# Mutations in a minibinder against a polyketide cyclase

The target is a polyketide cyclase from Propionibacteriaceae, possibly one domain of it.

Target sequence: MTTETTEQLATTRTITASAEDIFAVLADPGQHGAIDGTGWVGAQRSAGTLHAVGDVFEMDMYHVNAGGAYVMRNQVIALDRPRTIGWLPIGQGPDGQWAPGGWIWRYDLEPVEGGTQVTLTYDWSQVPQFLRDQIPFPPFPISHLENSLANLERLVTR

Starting binder sequence: SFNPFNGDLSEEMLKKMLRFFKRVLKSVKHHNPRLARAARKSIKKTKKLIHAVKHGKHVSEKEKKELKKQGVEVFYLHLFLLQFIPVLEN

Predicted structure:
């Protein structure tokens, strides 16, 4: 199931696993590279699992078009175990302070008969207007989200 | 909302901005011509402002505002690129 509004893109998949098992994977940044629907090249870096809004995690990334190795940092902005987890990518400015781009990733888990209905949402509603005027949001097709949910299913169902 | 360039453009801040723009340029110069060009323009303008400050010249509010605007654009475009490089190449 696919939902698009002017400021968000979402897709839903029913996964034959408990919400708690699915959430445990999502709350473990070490497993996020395997979930990535685009096949991003990266190693995870995580000091532990995610427990609360405000938690920060980093993903070691590699791409030749970025000049090689780099780090993506994310701040948890929603967490309600086992039903919701979401995060906001952030970058470091010239004074060492971290600032968001404004786009977010969010997973919502609804227990249903025989499994869990998982919705993945990409929301750009808080991206500054001048940037939205220059970048075509969403920057990817719905298949990016669909692939992430399919990969999540593979991880949790073995 | 956060703006990583929303401070005074002291000589110290200008030097931090110069290092930041050079880091972006090194990251993208062979792979994203538009962002590389934007980073180079920001480097050139930042060097001019550092020179003006060192020689006791007053820097206009218009010049400060334009450099801050360029800096914000470079910052957000770079962050966007790093998030979506695999998507943008395919």
């Amino acid at each position: 199931m696919t939902t698009e509004t002017t400021e968000q893109l979402a897709t839903t998949r029913t996964i034959t696993a408990s919400a708690e098992d699915i959430f445990a994977v999502l709350a473990d940044p070490g497993q996020h590279g395997a979930i990535d629907g685009t096949g991003w090249v990266g190693a995870q870096r995580s000091a532990g699992t995610l427990h609360a809004v405000g938690d920060v995690f980093e993903m070691d990334m590699y791409h030749v078009n970025a000049g090689g190795a780099y780090v993506m940092r994310n701040q948890v902005i929603a967490l309600d175990r086992p039903r919701t987890i979401g995060w906001l990518p952030i970058g470091q400015g010239p004074d060492g302070q971290w600032a968001p781009g404004g786009w977010i990733w969010r997973y919502d888990l609804e227990p249903v008969e025989g499994g869990t209905q998982v919705t993945l949402t990409y929301d750009w509603s808080q991206v500054p207007q001048f940037l939205r005027d220059q970048i075509p949001f969403p920057p990817f097709p719905i298949s990016h989200l669909e692939n992430s949910l399919a990969n999540l299913e593979r991880l949790v169902t073995r | 909302s956060f703006n990583p360039f929303n401070g005074d453009l002291s000589e110290e801040m200008l030097k931090k901005m110069l290092r930041f723009f050079k880091r972006v340029l090194k990251s993208v110069k062979h792979h994203n011509p538009r962002l590389a060009r934007a980073a180079r323009k920001s480097i050139k303008k930042t060097k001019k402002l550092i020179h003006a400050v060192k020689h006791g010249k007053h820097v206009s509010e218009k010049e400060k505002k334009e450099l801050k605007k360029q800096g914000v654009e470079v910052f957000y475009l770079h962050l966007f690129l790093l998030q979506f490089i695999p998507v943008l190449e395919n």

All structures and effects on binding are computed estimates, and none has been measured.

## The end of helix 3 and the following loop

Step 1 is Q83R, in the binder's helix 3, where the glutamine rests against target M72 and W103. The mutant is predicted to bind far worse and is dropped. It has no reliable placement on the target, so its contacts are unknown. A long, charged side chain probably suits this largely hydrophobic site poorly.

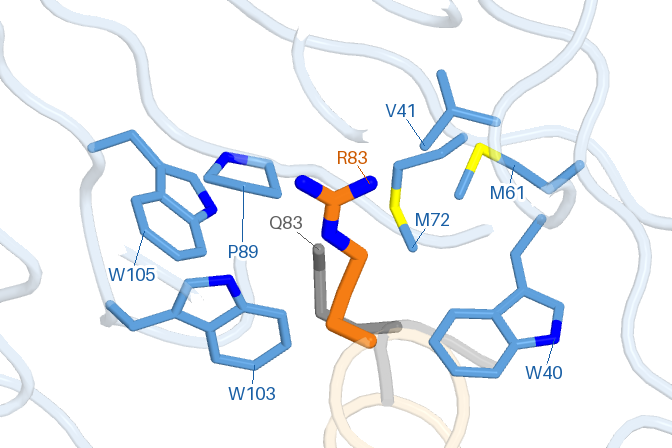
Q83R, old side chain gray and new one orange, with target residues including M72, W103 and W105 in blue. Dashes in these pictures mark polar contacts in a single prediction; the text counts only contacts that most of the models share.

Step 2, F84H, replaces a loop phenylalanine that touches target W103, Y122, P139 and F140. It is predicted to strengthen binding and becomes the running best. Histidine keeps the W103, P139 and F140 contacts and hydrogen-bonds to Y122. Its ring likely helps by offering a polar partner to the tyrosine hydroxyl while still fitting among aromatics.

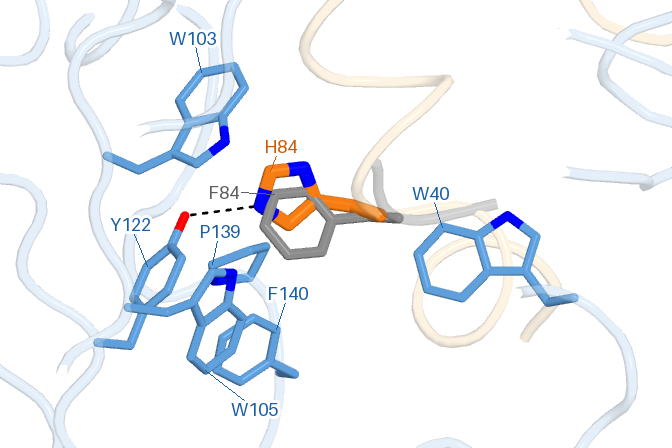
F84H with target W103, Y122, P139 and F140.

## The N-terminal loop

Step 3, N6G, alters a residue with no persistent target contact. Predicted binding is unchanged, and the running best stands. Glycine makes no steady contact either, so there is probably little to gain or lose.

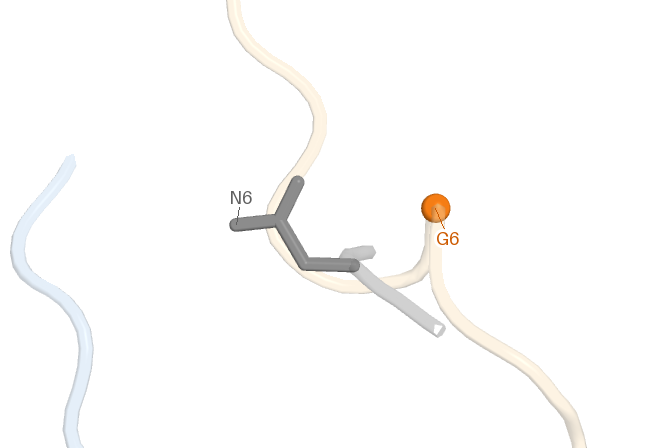
N6G, with the old binder superimposed on the new pose and no target residue near enough to draw.

In step 4, F5Y, the original ring lies against target P94. The mutant is predicted to bind similarly and is set aside. Tyrosine meets the same proline, and its hydroxyl finds no evident partner.

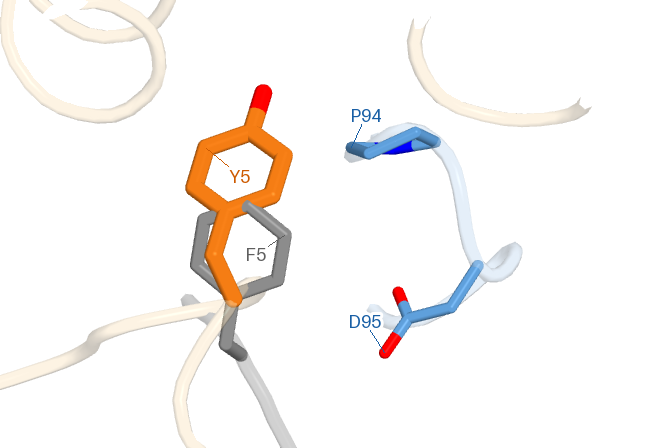
F5Y beside target P94 and D95.

## The aromatic residues of helix 3

Step 5, Y76F, removes the hydroxyl from a ring touching target G101, P128, F130 and L131. Predicted binding holds level, so tyrosine stays. Phenylalanine keeps all but the P128 contact, suggesting that the hydroxyl contributes little.

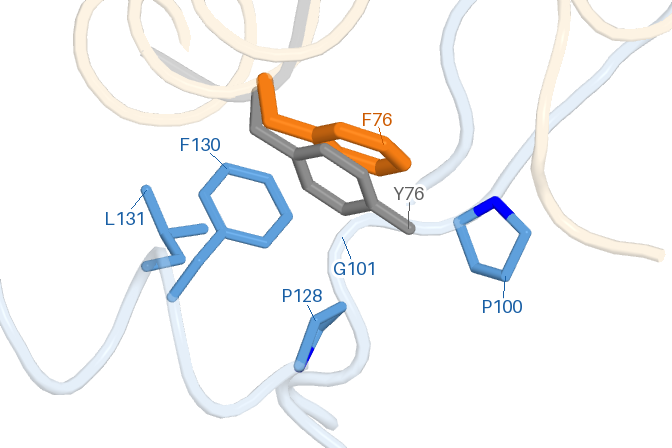
Y76F with target G101, P128, F130 and L131.

Step 6, F80Y, adds a hydroxyl to a ring set among target W103, I135, F137 and P139. No real change in binding is predicted, and phenylalanine stays. Tyrosine retains these contacts and hydrogen-bonds to the backbone of target P136. That bond may merely replace bonds to water.

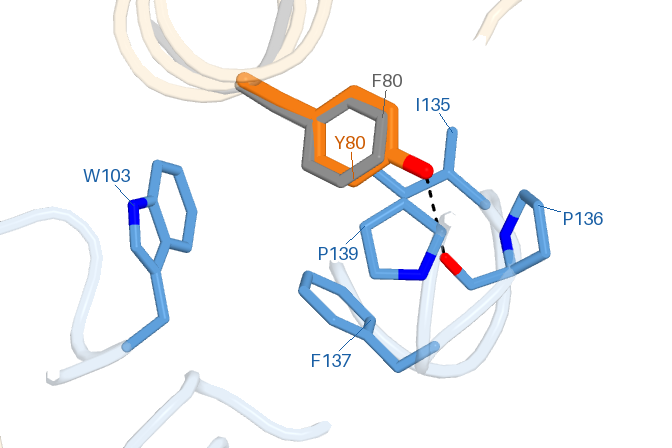
F80Y with target W103, I135, P136, F137 and P139.

## The loops at both ends

Step 7 is I85P, at a loop isoleucine contacting target H63, N65 and A66. The mutant is predicted to bind better and becomes the running best. Proline touches target W40 and H63, and its backbone hydrogen-bonds to N65. A more compact residue may let the loop settle where this bond can form.

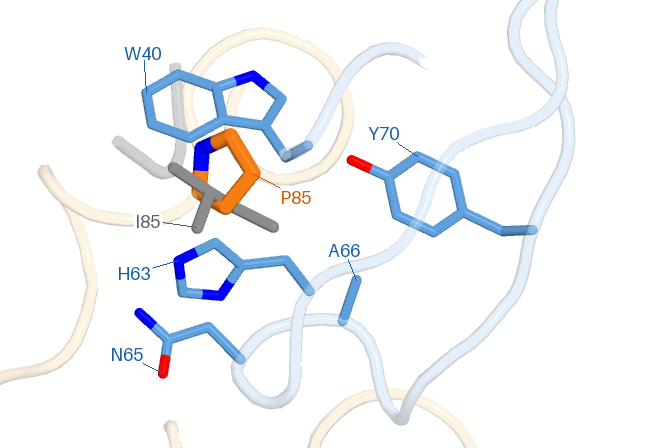
I85P with target W40, H63, N65 and A66.

Step 8 combines F2Y+F5M+P86H. Beforehand, binder F2 touches target P100, F5 touches P94, and P86 touches W40. Together the mutations are predicted to strengthen binding, and all are carried forward. Y2 spans target A99 and P100, M5 stays on P94, and H86 keeps W40 while hydrogen-bonding to the P139 backbone. Binder Q83 also gains a hydrogen bond to target W105. The new bonds are a plausible cause, but no single mutation can be credited.

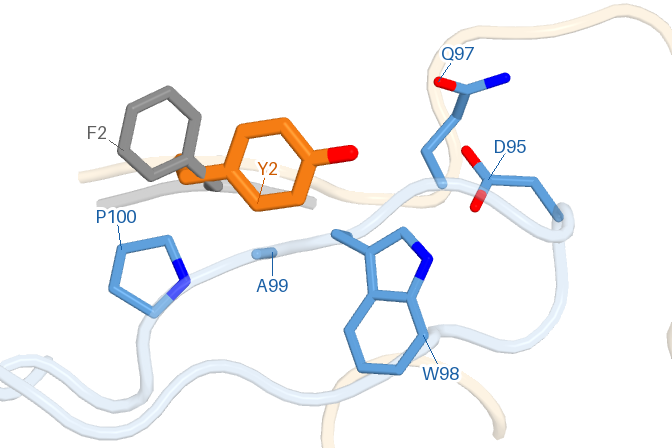
F2Y with target Q97, W98, A99 and P100.

## Along helices 1 and 3

Step 9, Q83S, shortens a glutamine that now contacts target P89, W103 and W105 and hydrogen-bonds to both tryptophans. Binding is predicted to stay level, and the running best is retained. Serine keeps only the contact and hydrogen bond with W103. Taken with step 1, this suggests that the site accepts neutral polar residues of differing length, but not arginine.

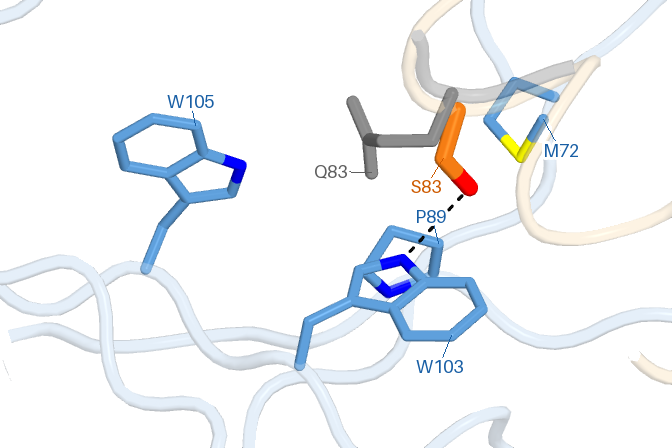
Q83S with target P89, W103 and W105.

Step 10, L77I, changes a helix 3 leucine lying against target L131. The mutant is predicted to bind comparably and is not kept. Isoleucine only grazes target L131 and Q134, so close packing here appears dispensable.

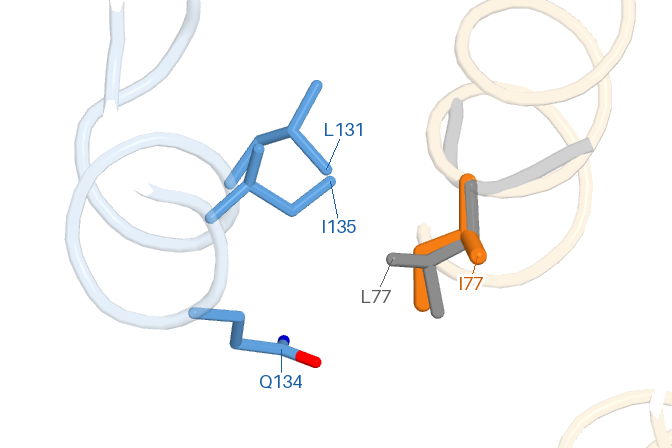
L77I with target L131, Q134 and I135.

In step 11, M17F, the helix 1 methionine touches target P94. The mutation is predicted to leave binding unchanged and is set aside. Phenylalanine reaches both P94 and D95, while binder Y2 and M5 rearrange their contacts and M5 leaves P94. These gains and losses may cancel.

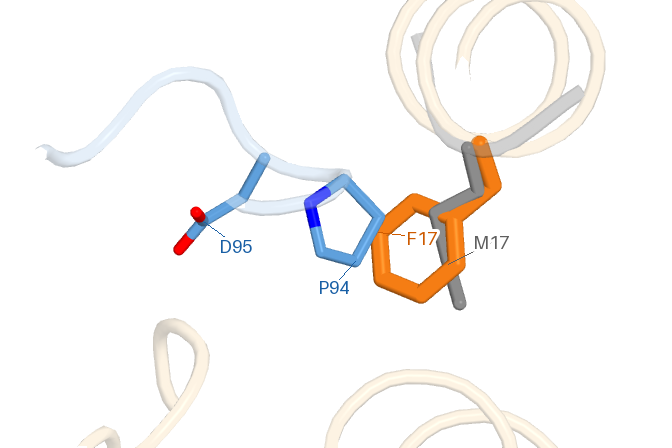
M17F beside target P94 and D95.

Step 12 applies Y76F to the present running best, where the tyrosine still touches target G101, P128, F130 and L131. Predicted binding again holds steady, and tyrosine remains. This time L131 is the contact lost, and the hydroxyl once more appears unnecessary.

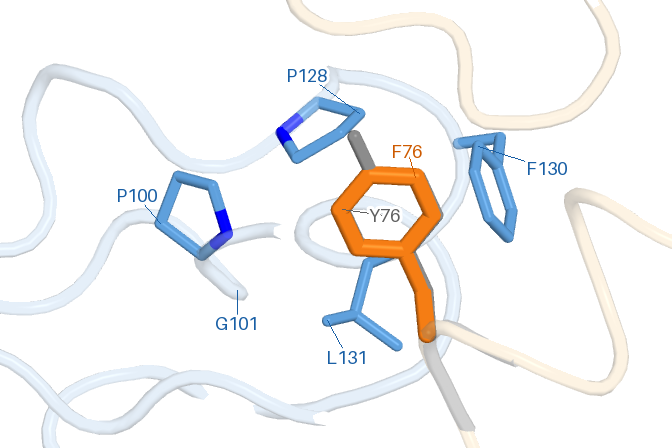
Y76F among target G101, P128, F130 and L131.

## Across the helices and loops

Step 13 combines S27D+L77D+P85H. Binder S27, in helix 1, hydrogen-bonds to the backbones of target A66 and G67. L77 touches target L131, and P85 touches W40 and H63 while bonding to N65. The combination is predicted to bind far worse and is discarded. D27 keeps the G67 bond but loses the one to A66, D77 only brushes L131 and Q134, and H85 meets H63 and Y70 without the W40 contact or N65 bond. Binder Q83 also parts from target W105. Lost hydrogen bonds, a charge beside a hydrophobic patch and a bulkier residue 85 could each contribute, but their effects cannot be separated.

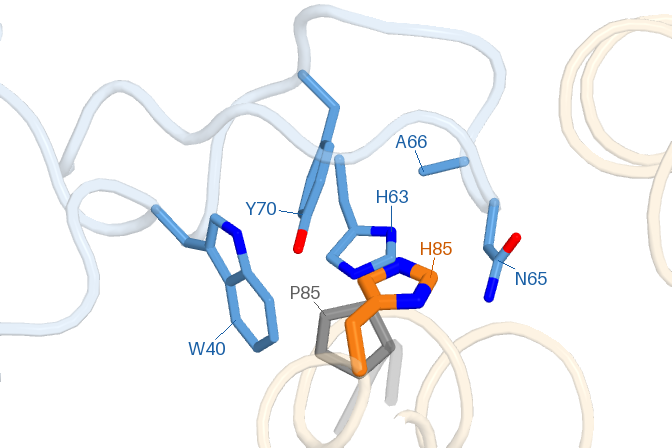
P85H with target W40, H63, N65 and Y70.

Step 14, Y2I, removes the ring resting on target A99 and P100. No appreciable change in binding is predicted, and Y2 stays. Isoleucine makes no lasting contact, which suggests that the ring is not essential.

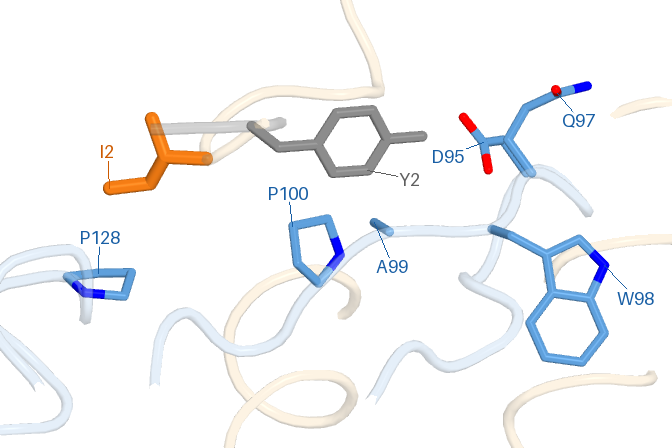
Y2I with target W98, A99 and P100.

Step 15 is E73I, at a helix 3 glutamate touching target F130. It is predicted to weaken binding and is dropped. Isoleucine contacts target F130, L131 and Q134, but the binder shifts, and S27 loses its bond to target A66, M5 its contact with P94, and F20 its contact with G93. The added hydrophobic contact may draw the binder away from a better overall fit.

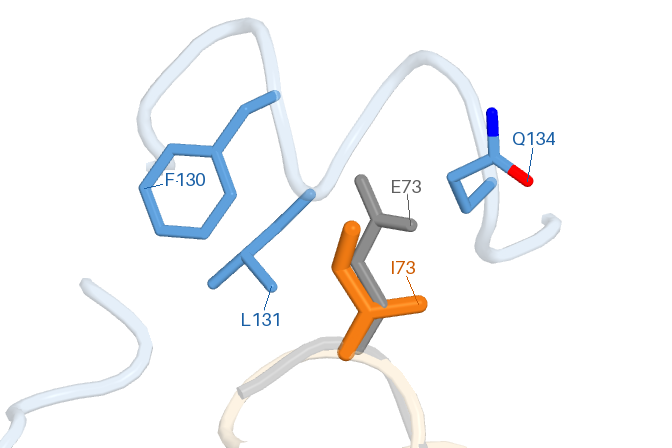
E73I with target F130, L131 and Q134, the old binder superimposed on the new pose.

Step 16, P85T, replaces the proline that touches target W40 and H63 and bonds to N65. The mutant is predicted to bind about equally well, and proline is retained. Threonine gives up W40 but keeps H63 and a hydrogen bond to N65, so small size and that bond may matter more than proline's rigidity. Binder H86 loses its bond to target P139 without a net predicted cost, which casts doubt on that bond's importance.

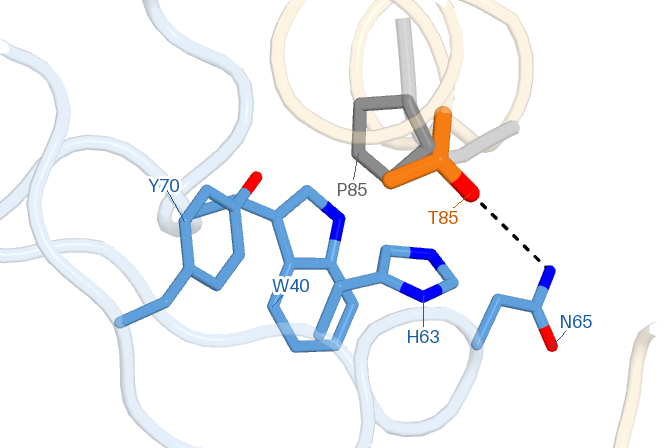
P85T with target W40, H63 and N65.

Step 17 combines M13H+M17I+Y76L. Binder M13 touches target D95, M17 touches P94, and Y76 touches G101, P128, F130 and L131. Predicted binding is essentially unchanged, and none is kept. H13 has no steady contact, I17 stays on P94, and L76 retains only P128. Binder L77 and F80 pick up target F130 and L131 respectively, perhaps compensating for the lost ring.

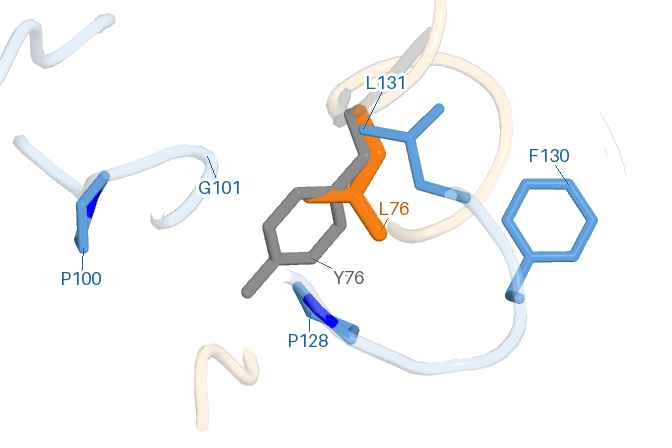
Y76L with target G101, P128, F130 and L131.

Step 18, R34E, reverses the charge of a helix 2 residue with no steady target contact. It is predicted to have no clear effect on binding, and arginine stays. Glutamate also makes no lasting contact, so charge here probably matters little.

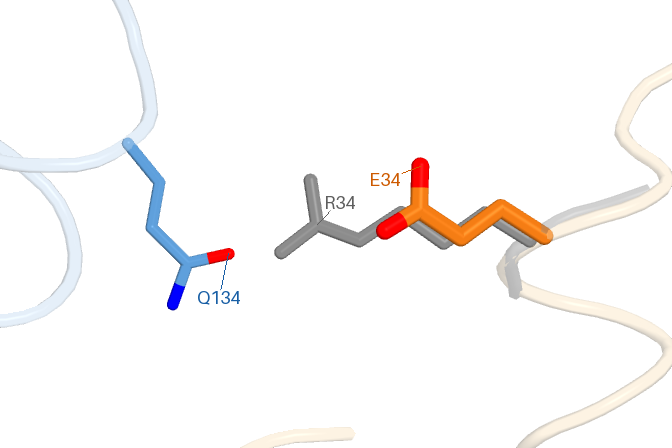
R34E with target Q134.

## The resulting interface

The overall best is the design from step 8, carrying F2Y+F5M+F84H+I85P+P86H. It is predicted to bind far better than the start, and its interface is modelled with confidence.

Final binder sequence: SYNPMNGDLSEEMLKKMLRFFKRVLKSVKHHNPRLARAARKSIKKTKKLIHAVKHGKHVSEKEKKELKKQGVEVFYLHLFLLQHPHVLEN

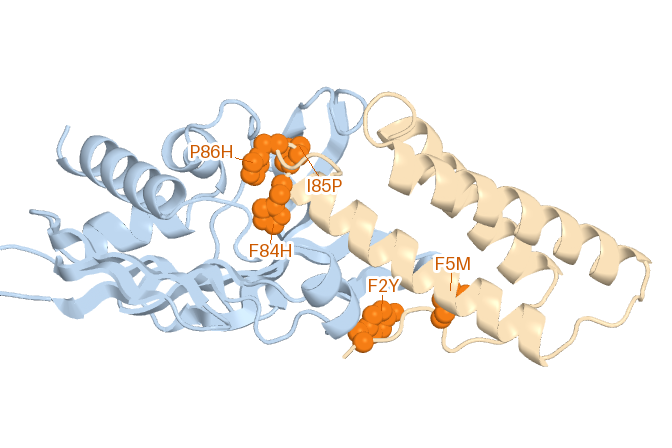
The final complex, target pale blue and binder pale orange, with side chains that differ from the start as orange spheres.

## What the predictions favor

The modelled interface rests on binder helix 3 and the loop after it. Binder F75, L79 and F80 lay hydrophobic side chains on the target's I90–G93 stretch, W103 and I135–P139, although only position 80 is varied, and it accepts either phenylalanine or tyrosine. Position 76 covers target P128, F130 and L131 with either ring, and leucine is tolerated in combination.

The clearest predicted gains come from the loop. Position 84 favors histidine, a ring that can hydrogen-bond to target Y122. Position 85 favors a compact residue, proline or threonine, bonded to target N65. H86 lies against target W40, but is supported only as part of a group. Just before the loop, position 83 suits glutamine or serine, neutral partners for target W103. Binder positions 2, 5 and 17, around target P94–P100, accept the hydrophobic or aromatic alternatives tried, while 6 and 34 appear to lie outside the interface.

The predictions argue against arginine at 83, isoleucine at 73 and the combination S27D+L77D+P85H. They also show that an extra contact or hydrogen bond need not improve predicted binding, particularly when it comes with a shift that costs contacts elsewhere.